# A minibinder at the strand edge of an acyl-CoA thioester hydrolase

An arginine projects from an exposed strand of the target, an acyl-CoA thioester hydrolase from Ekhidna, with a methionine and a phenylalanine nearby. All structures and binding outcomes described here are computational predictions, not measurements.

Target sequence: MKIFENKITVTKDHLDFNDHVNNLVYMQWALDISREHWLSEINEEINEDYFWMVRSHHVEYEKQAFLGDEIIVKTYVEGYRGPFSNRIVKIFKGEELLVQVKTNWCLIDRETQKLKRVPEEIQILFK

Starting binder sequence: MKEKLYFPLFDVALQLVLKFKFNPKFLKEVEKIYKKYYPEYEKIFEKMDKGDEKEQQKLFKEAMKVNKKIVKEIVKAYEKIKKELQ

Structure prediction before any mutation:
């Protein structure tokens, strides 16, 4: 299981009118790190052949983040099933879990625009 | 303290929410559009989990049609509200 992470400092642009991070910002962070992780492992050929589409998100908001907080976002692929992948994103302040996102992704062949069973060569990159 | 939020929209729709800096009127429209289409979208994928590859491809085409409607409505709402602010 290969864990990918990045760091974010909370700025005013991340806040809602209640001075905490807007829930949709956590979703953007989850999508951003997922894309970063994918791009960090694949080559140009894989990128030209395939893309992912979101099927669903399940989000659990545990705690809030505020201006100036130092955020660590961590992600990994939990598993594969045919054309589907389950990705976990966890968002922390220090050791404190703030948000967990489970996203189911569909792999799509760019040329045919059809669902594609996740090739073993892709699966092994995220073990 | 746990909440579950189910959000099956493409990245493009979320980018418009962020670009609009969480405009409250736009956020209400996005939520409305999501609630309108989500049950249909979820049912399609539930059937897809039970089907063979041929059925999966058929249902995926149906899901893409629903997604296209969602994106079109979100873009239309975005443009309408943007015009009102000018």
């Amino acid at each position: 299981m290969k864990i990918f992470e990045n760091k974010i400092t909370v700025t005013k642009d991340h806040l809602d009118f209640n001075d905490h991070v807007n829930n949709l910002v956590y979703m953007q962070w989850a999508l951003d790190i997922s894309r970063e992780h994918w791009l960090s492992e694949i080559n140009e050929e894989i990128n030209e052949d395939y893309f992912w589409m979101v099927r669903s998100h399940h989000v659990e908001y545990e705690k809030q983040a505020f201006l100036g907080d130092e955020i660590i976002v961590k992600t990994y692929v939990e598993g594969y099933r045919g054309p589907f992948s389950n990705r976990i994103v966890k968002i922390f302040k220090g050791e404190e879990l703030l948000v967990q996102v489970k996203t189911n992704w569909c792999l799509i062949d760019r040329e045919t625009q059809k669902l594609k069973r996740v090739p073993e060569e892709i699966q092994i990159l995220f073990k | 303290m746990k909440e579950k939020l189910y959000f099956p929209l493409f990245d493009v729709a979320l980018q418009l929410v962020l670009k609009f800096k969480f405009n409250p009127k736009f956020l209400k429209e996005v939520e409305k559009i999501y609630k309108k289409y989500y049950p249909e979208y979820e049912k399609i994928f539930e059937k897809m989990d039970k089907g063979d590859e041929k059925e999966q491809q058929k249902l995926f085409k149906e899901a893409m049609k629903v997604n296209k409607k969602i994106v079109k409505e979100i873009v239309k709402a975005y443009e309408k509200i943007k015009k009102e602010l000018q």

The binder's N-terminal strand pairs with the target's strand, and its three helices cover the surrounding surface. Each variant introduces binder mutations into the current lead, initially the starting design, and is compared with it.

## The strand edge and first helix

Variant 1 changes Phe10 to Leu and Met48 to Tyr, residues that rest against target Met53 and Phe84, respectively. It ranks lower and is dropped. The pose shifts and strand pairing extends, Leu10 moves to target Met27, Leu31 and His57, and Tyr48 adds target Leu115. These contacts do not explain the loss.

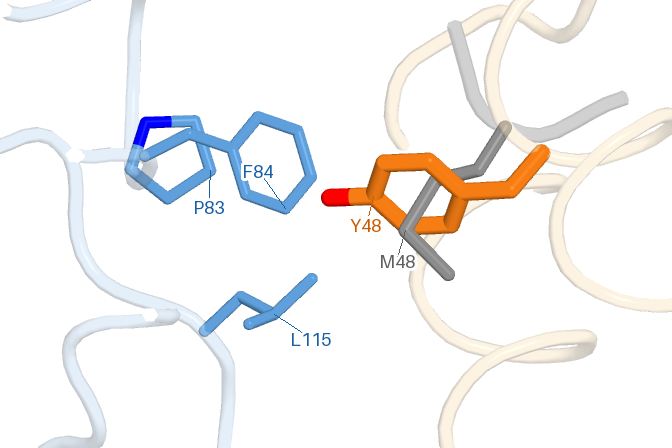
Met48 to Tyr near target Pro83, Phe84 and Leu115, with the old side chain gray, the new one orange and target residues blue. The close-ups each come from a single predicted structure, whose polar contacts are dashed; the text counts only contacts that most of the models share.

Lys2 lies against target Glu62, and Asp11 forms a salt bridge with target Arg35. Mutating Lys2 to Glu and Asp11 to Tyr leaves the ranking about level, so the current lead stays. Glu2 approaches the like-charged target Glu60 and the bridge disappears, costs perhaps offset by longer strand pairing in a shifted pose.

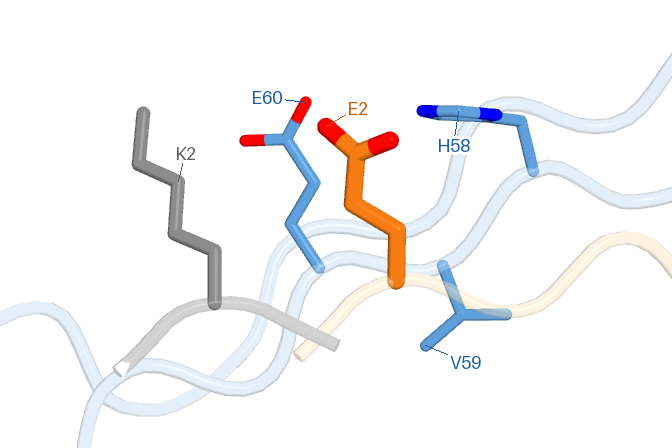
Lys2 to Glu near target His58, Val59 and Glu60, with the old binder overlaid on the new pose.

Variant 3 combines Glu3 to Leu, at a position that only grazes the target strand, with Leu5 to Phe, at one paired with target Val59. Predicted binding is essentially unchanged, and neither is kept. The backbones at positions 3 and 5 now bond to target Val59 and His57, interactions that need no particular side chain.

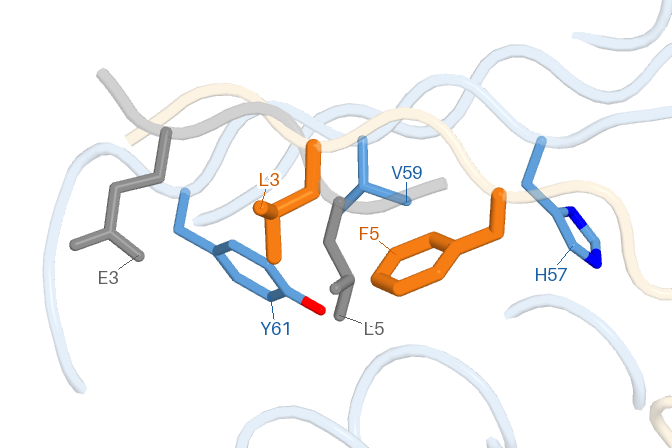
Leu5 to Phe and Glu3 to Leu near target His57, Val59 and Tyr61, with the old binder overlaid on the new pose.

Asp11 to Pro replaces the partner of target Arg35, while Tyr41 to Lys replaces a ring that skims target Met53, Val54 and Arg55. The variant ranks about the same and is set aside. Neither new residue holds a steady contact, suggesting that the bridge is dispensable.

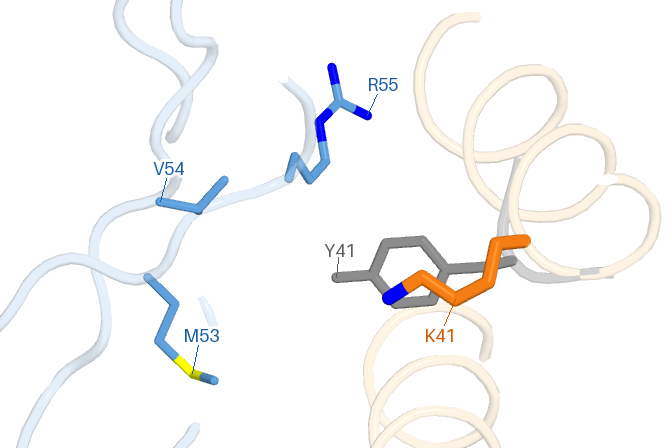
Tyr41 to Lys near target Met53, Val54 and Arg55.

Variant 5 carries Phe7 to Gly, Asp11 to Glu and Leu14 to Ile. Phe7 brushes target His57, Asp11 bridges to target Arg35, and Leu14 contacts target Met27, Gln28 and Leu31. The modelled interface improves, and this becomes the current lead. Glu11 has no steady partner and Ile14 loses target Leu31, but Gly7 gains a backbone hydrogen bond to target Arg55. In the shifted pose, binder Met1 and Glu3 also pair with target Tyr61 and Val59. Glycine's flexibility may let the pairing run further, although no mutation is isolated.

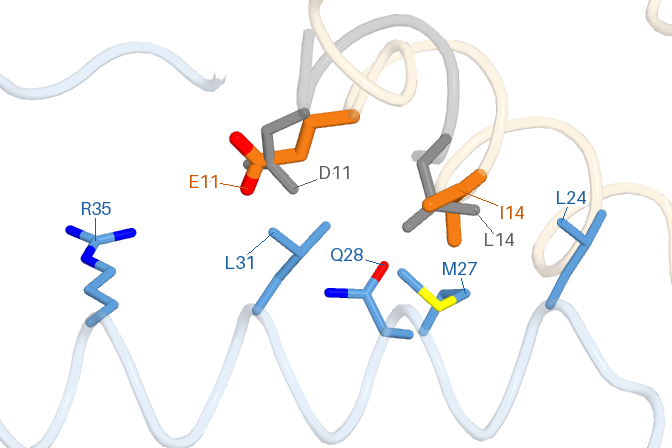
Leu14 to Ile and Asp11 to Glu near target Leu24, Met27, Gln28, Leu31 and Arg35.

## The second helix and the paired strand

Variant 6 changes Phe45 to Ile and Met48 to Gln. Phe45 lies along target Arg55 and hydrogen-bonds to it through the backbone, while Met48 touches target Phe84. The result is a predicted gain, and both mutations enter the current lead. Ile45 keeps the packing without the bond, Gln48 hydrogen-bonds to Arg55 while retaining Phe84, and binder Glu11 bridges to target Arg35. A neutral amide plausibly suits a spot between a charge and a ring.

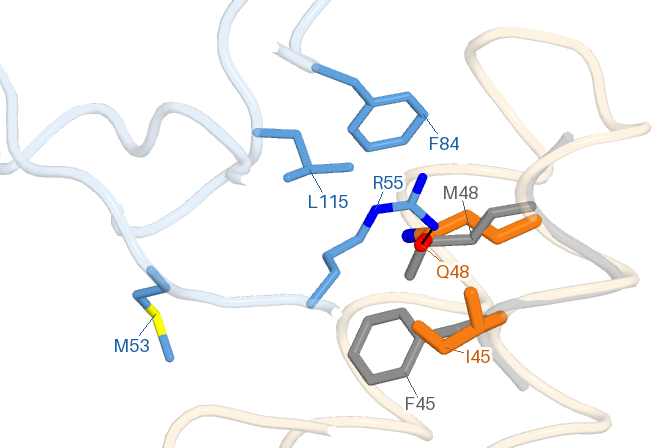
Met48 to Gln and Phe45 to Ile near target Met53, Arg55, Phe84 and Leu115.

Leu5 now pairs with target His57, and Tyr41 sits loosely by target Val54 and Arg55. Leu5 to Val with Tyr41 to Trp makes little predicted difference and is not retained. Val5 preserves the pairing, and Trp41 bonds to the Arg55 backbone, perhaps balancing lost contacts such as the Glu11 salt bridge.

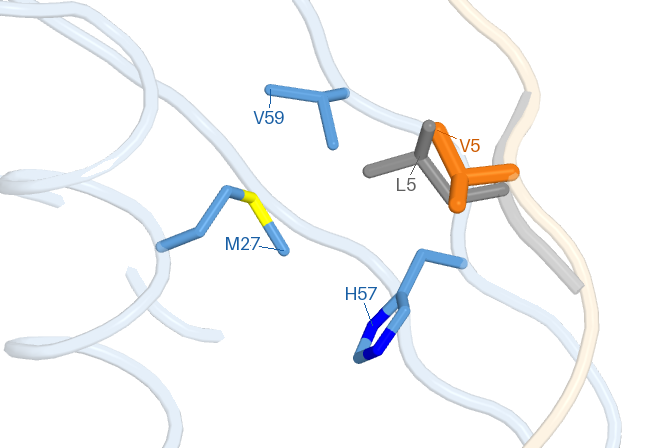
Leu5 to Val near target Met27, His57 and Val59.

Variant 8 introduces Met1 to Ser and Lys4 to Tyr. Met1 pairs with target Tyr61, whereas Lys4 makes glancing contact with target His57 and His58. The ranking holds steady, as does the current lead. Ser1 largely disengages, but Tyr4 pairs with target Val59 and meets Tyr61, which may compensate.

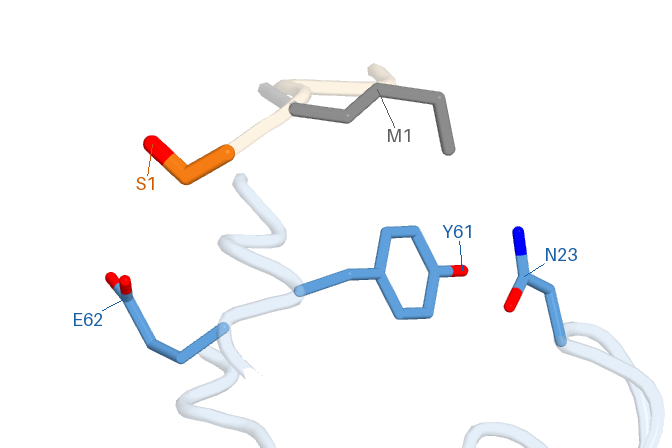
Met1 to Ser near target Asn23, Tyr61 and Glu62.

## The loops and flanking surfaces

Variant 9 makes the mutations Glu3 to Gln, Phe22 to Arg and Asp49 to Gly. Glu3 bonds to target Val59 and Tyr61. Phe22 nestles among target His14, Leu15, Asp16, Asn22 and Val25, and Asp49 bridges to target Arg55 and Arg81. The combination is predicted to weaken binding and is discarded. Gln3 loses its bonds, Arg22 retains only Asn22, and Gly49 cannot form salt bridges. Any of these could contribute.

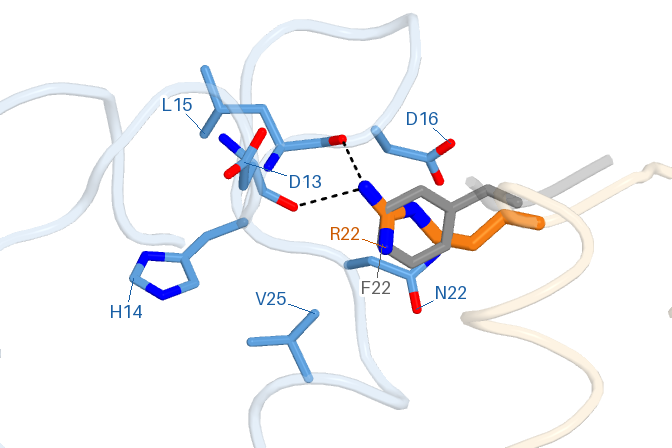
Phe22 to Arg near target Asp13, His14, Leu15, Asp16, Asn22 and Val25.

Leu5 to Glu alters the partner of target His57, and Met64 to Ile alters a contact with target Met53. No clear predicted change follows, and neither is adopted. Ile64 still reaches Met53, but binder positions 3 and 5 lose their pairing. New contacts from binder Tyr41 to target Arg55 may make up the difference.

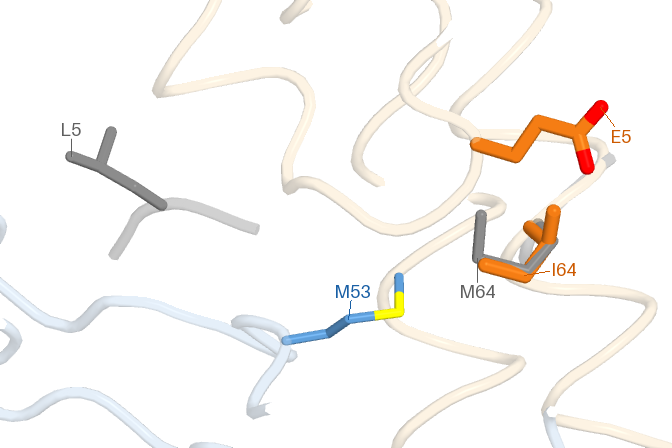
Leu5 to Glu and Met64 to Ile, with target Met53 drawn and the old binder overlaid on the new pose.

Variant 11 combines Ile14 to His, Gln48 to Leu and Phe60 to Tyr. Ile14 touches target Leu24, Met27 and Gln28, Gln48 spans target Arg55 and Phe84, and Phe60 sits against target Met53, Ile108 and Leu115. A large predicted loss rules it out. His14 keeps only Gln28, Leu48 cannot hydrogen-bond through its side chain, and Tyr60 brings a hydroxyl to the same nonpolar neighbours. Polarity may be mismatched at any of these positions.

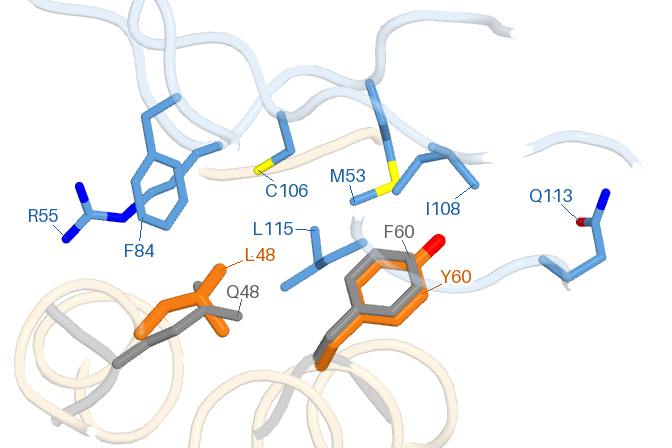
Phe60 to Tyr and Gln48 to Leu near target Met53, Arg55, Phe84, Cys106, Ile108, Gln113 and Leu115.

Leu5 to Val, opposite target His57, is next joined by Pro8 to Ala, at a contact with target Met53. The variant ranks level with the current lead, which stands. Val5 keeps its backbone bond and Ala8 leaves Met53, so the original side-chain packing appears nonessential.

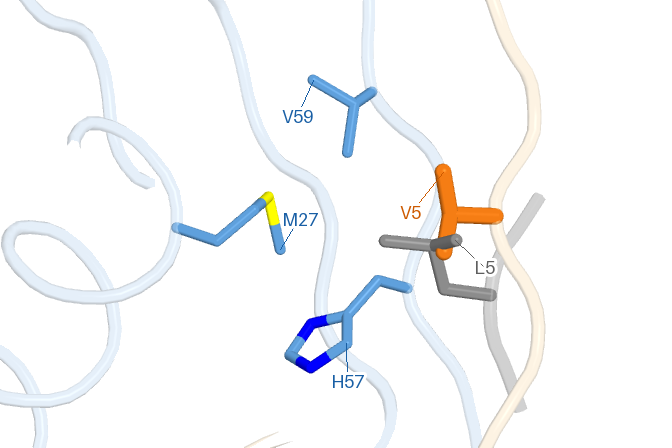
Leu5 to Val beside target Met27, His57 and Val59.

Variant 13 changes Glu3 to Val and Gln57 to Asn. Glu3 bonds to target Val59 and Tyr61, and Gln57 to the backbone of target Leu115. The modelled interface fares about the same, and the mutations are left behind. Both bonds to the target backbone survive, and Val3 leans on Tyr61, which probably explains the tolerance.

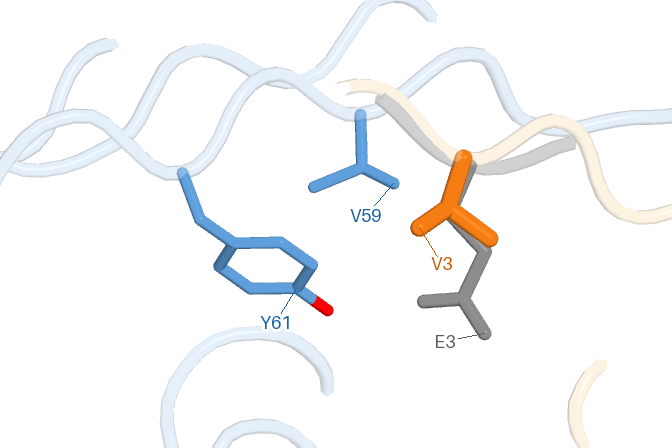
Glu3 to Val near target Val59 and Tyr61.

## The surface around target Arg55 and Phe84

Tyr41 to Phe changes a marginal neighbour of target Val54 and Arg55, while Gln48 to Asn shortens the residue spanning target Arg55 and Phe84. The pair is predicted to impair binding and is rejected. Phe41 has no steady contact, and Asn48 keeps the hydrogen bond but misses Phe84. Because position 41 tolerates Lys and Trp in earlier variants, the shorter amide is the likelier cause.

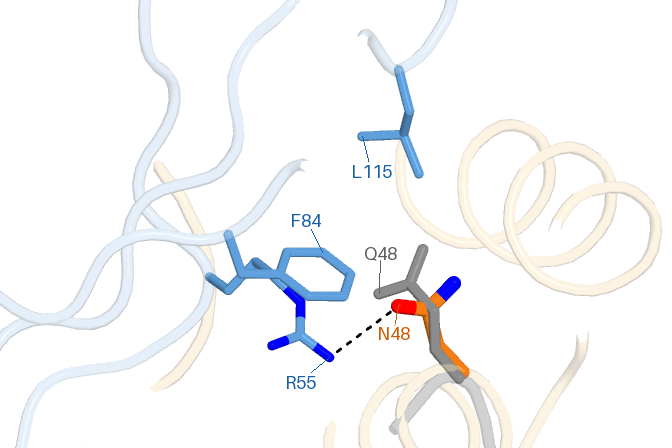
Gln48 to Asn near target Arg55, Phe84 and Leu115.

Variant 15 carries Phe22 to Met, Ile45 to Lys and Gln48 to His. Phe22 covers the patch around target His14, Ile45 touches target Arg55, and Gln48 contacts both that arginine and target Phe84. The modelled interface deteriorates sharply, and the current lead is retained. Met22 reaches only target Asn22, and Lys45 puts positive charge beside Arg55. His48 preserves glutamine's contacts, so lost packing and repulsion are the more evident explanations.

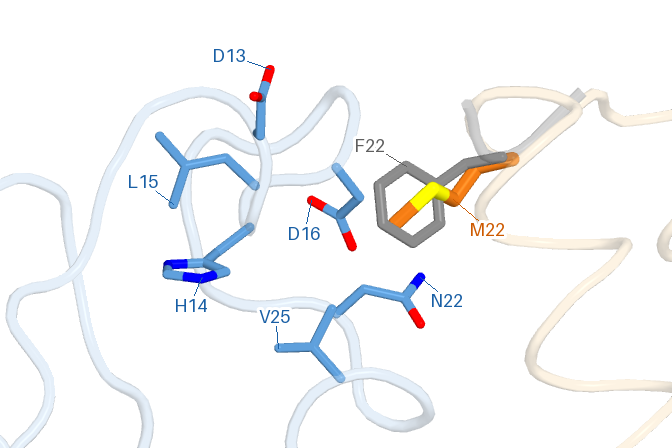
Phe22 to Met near target Asp13, His14, Leu15, Asp16, Asn22 and Val25.

Ile45 and Met64 rest against target Arg55 and Met53, respectively. Ile45 to Phe with Met64 to Leu is predicted to strengthen binding, giving a new current lead. The restored Phe45 lies against Arg55, Leu64 scarcely reaches Met53, and binder Leu9 gains target Met27 and His57. An aromatic face may suit the arginine better than a branched chain does, though the mutations are not separated.

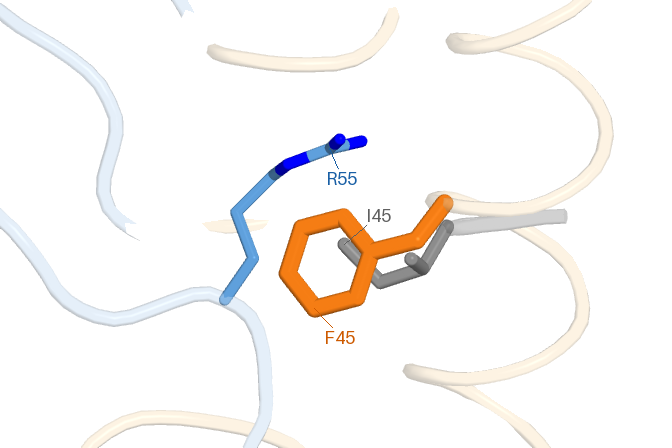
Ile45 to Phe beside target Arg55.

Variant 17 changes Pro8 to Phe and Gln56 to Arg, which contact target Met53 and Phe84, respectively. It ranks lower and is not carried forward. Phe8 adds target Val54, Arg55 and Cys106, but Arg56 trades target Phe84 for Pro83 and approaches target Arg81. Binder Leu9 also loses its contacts. This loss and the charge repulsion may outweigh the added packing.

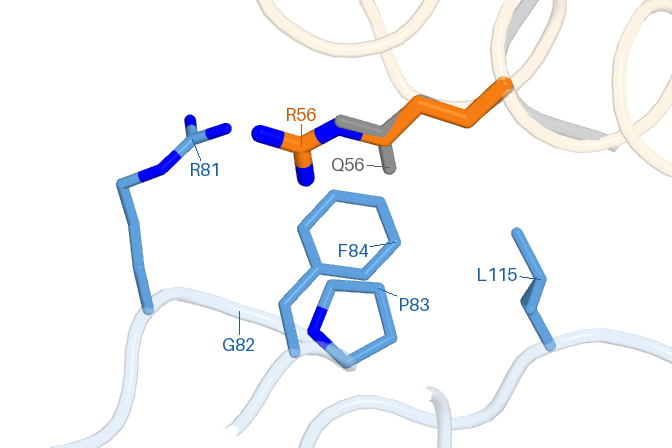
Gln56 to Arg near target Arg81, Gly82, Pro83, Phe84 and Leu115.

## What the target asks of a binder

The best design is variant 16, which ranks far above the start and has a confidently predicted interface. Its net mutations are Phe7 to Gly, Asp11 to Glu, Leu14 to Ile, Met48 to Gln and Met64 to Leu.

Final binder sequence: MKEKLYGPLFEVAIQLVLKFKFNPKFLKEVEKIYKKYYPEYEKIFEKQDKGDEKEQQKLFKEALKVNKKIVKEIVKAYEKIKKELQ

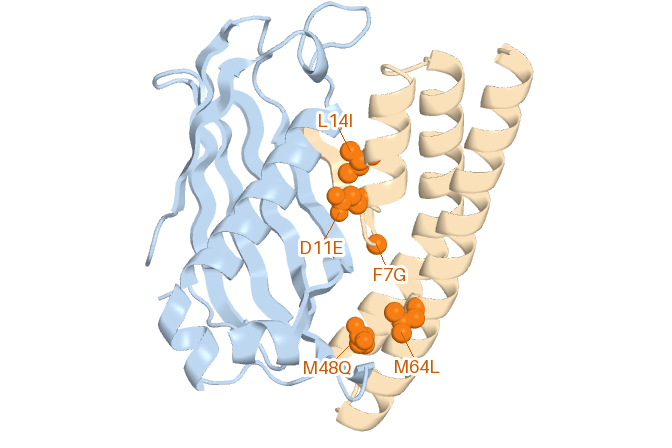
The final complex, with the target pale blue, the binder pale orange and side chains that differ from the start as orange spheres.

With the caveat that every variant carries several mutations, the predictions favor a binder strand paired along target Arg55 to Tyr61, extending to a glycine at binder position 7. Side chains earlier in that strand can vary widely, as can those at positions 11 and 41.

Around target Arg55, they favor an aromatic ring at binder position 45, an acid at 49 that also engages target Arg81, and a glutamine at 48, long enough to touch target Phe84. Elsewhere, they favor binder Phe22 on the patch around target His14, Phe60 against target Met53, Ile108 and Leu115, an aliphatic residue at 14, and an amide at 57 for the target Leu115 backbone.

The predictions argue against positive charge near target Arg55 or Arg81, replacing binder Gln48 or the ring at 22, and adding polar groups at binder positions 14 and 60.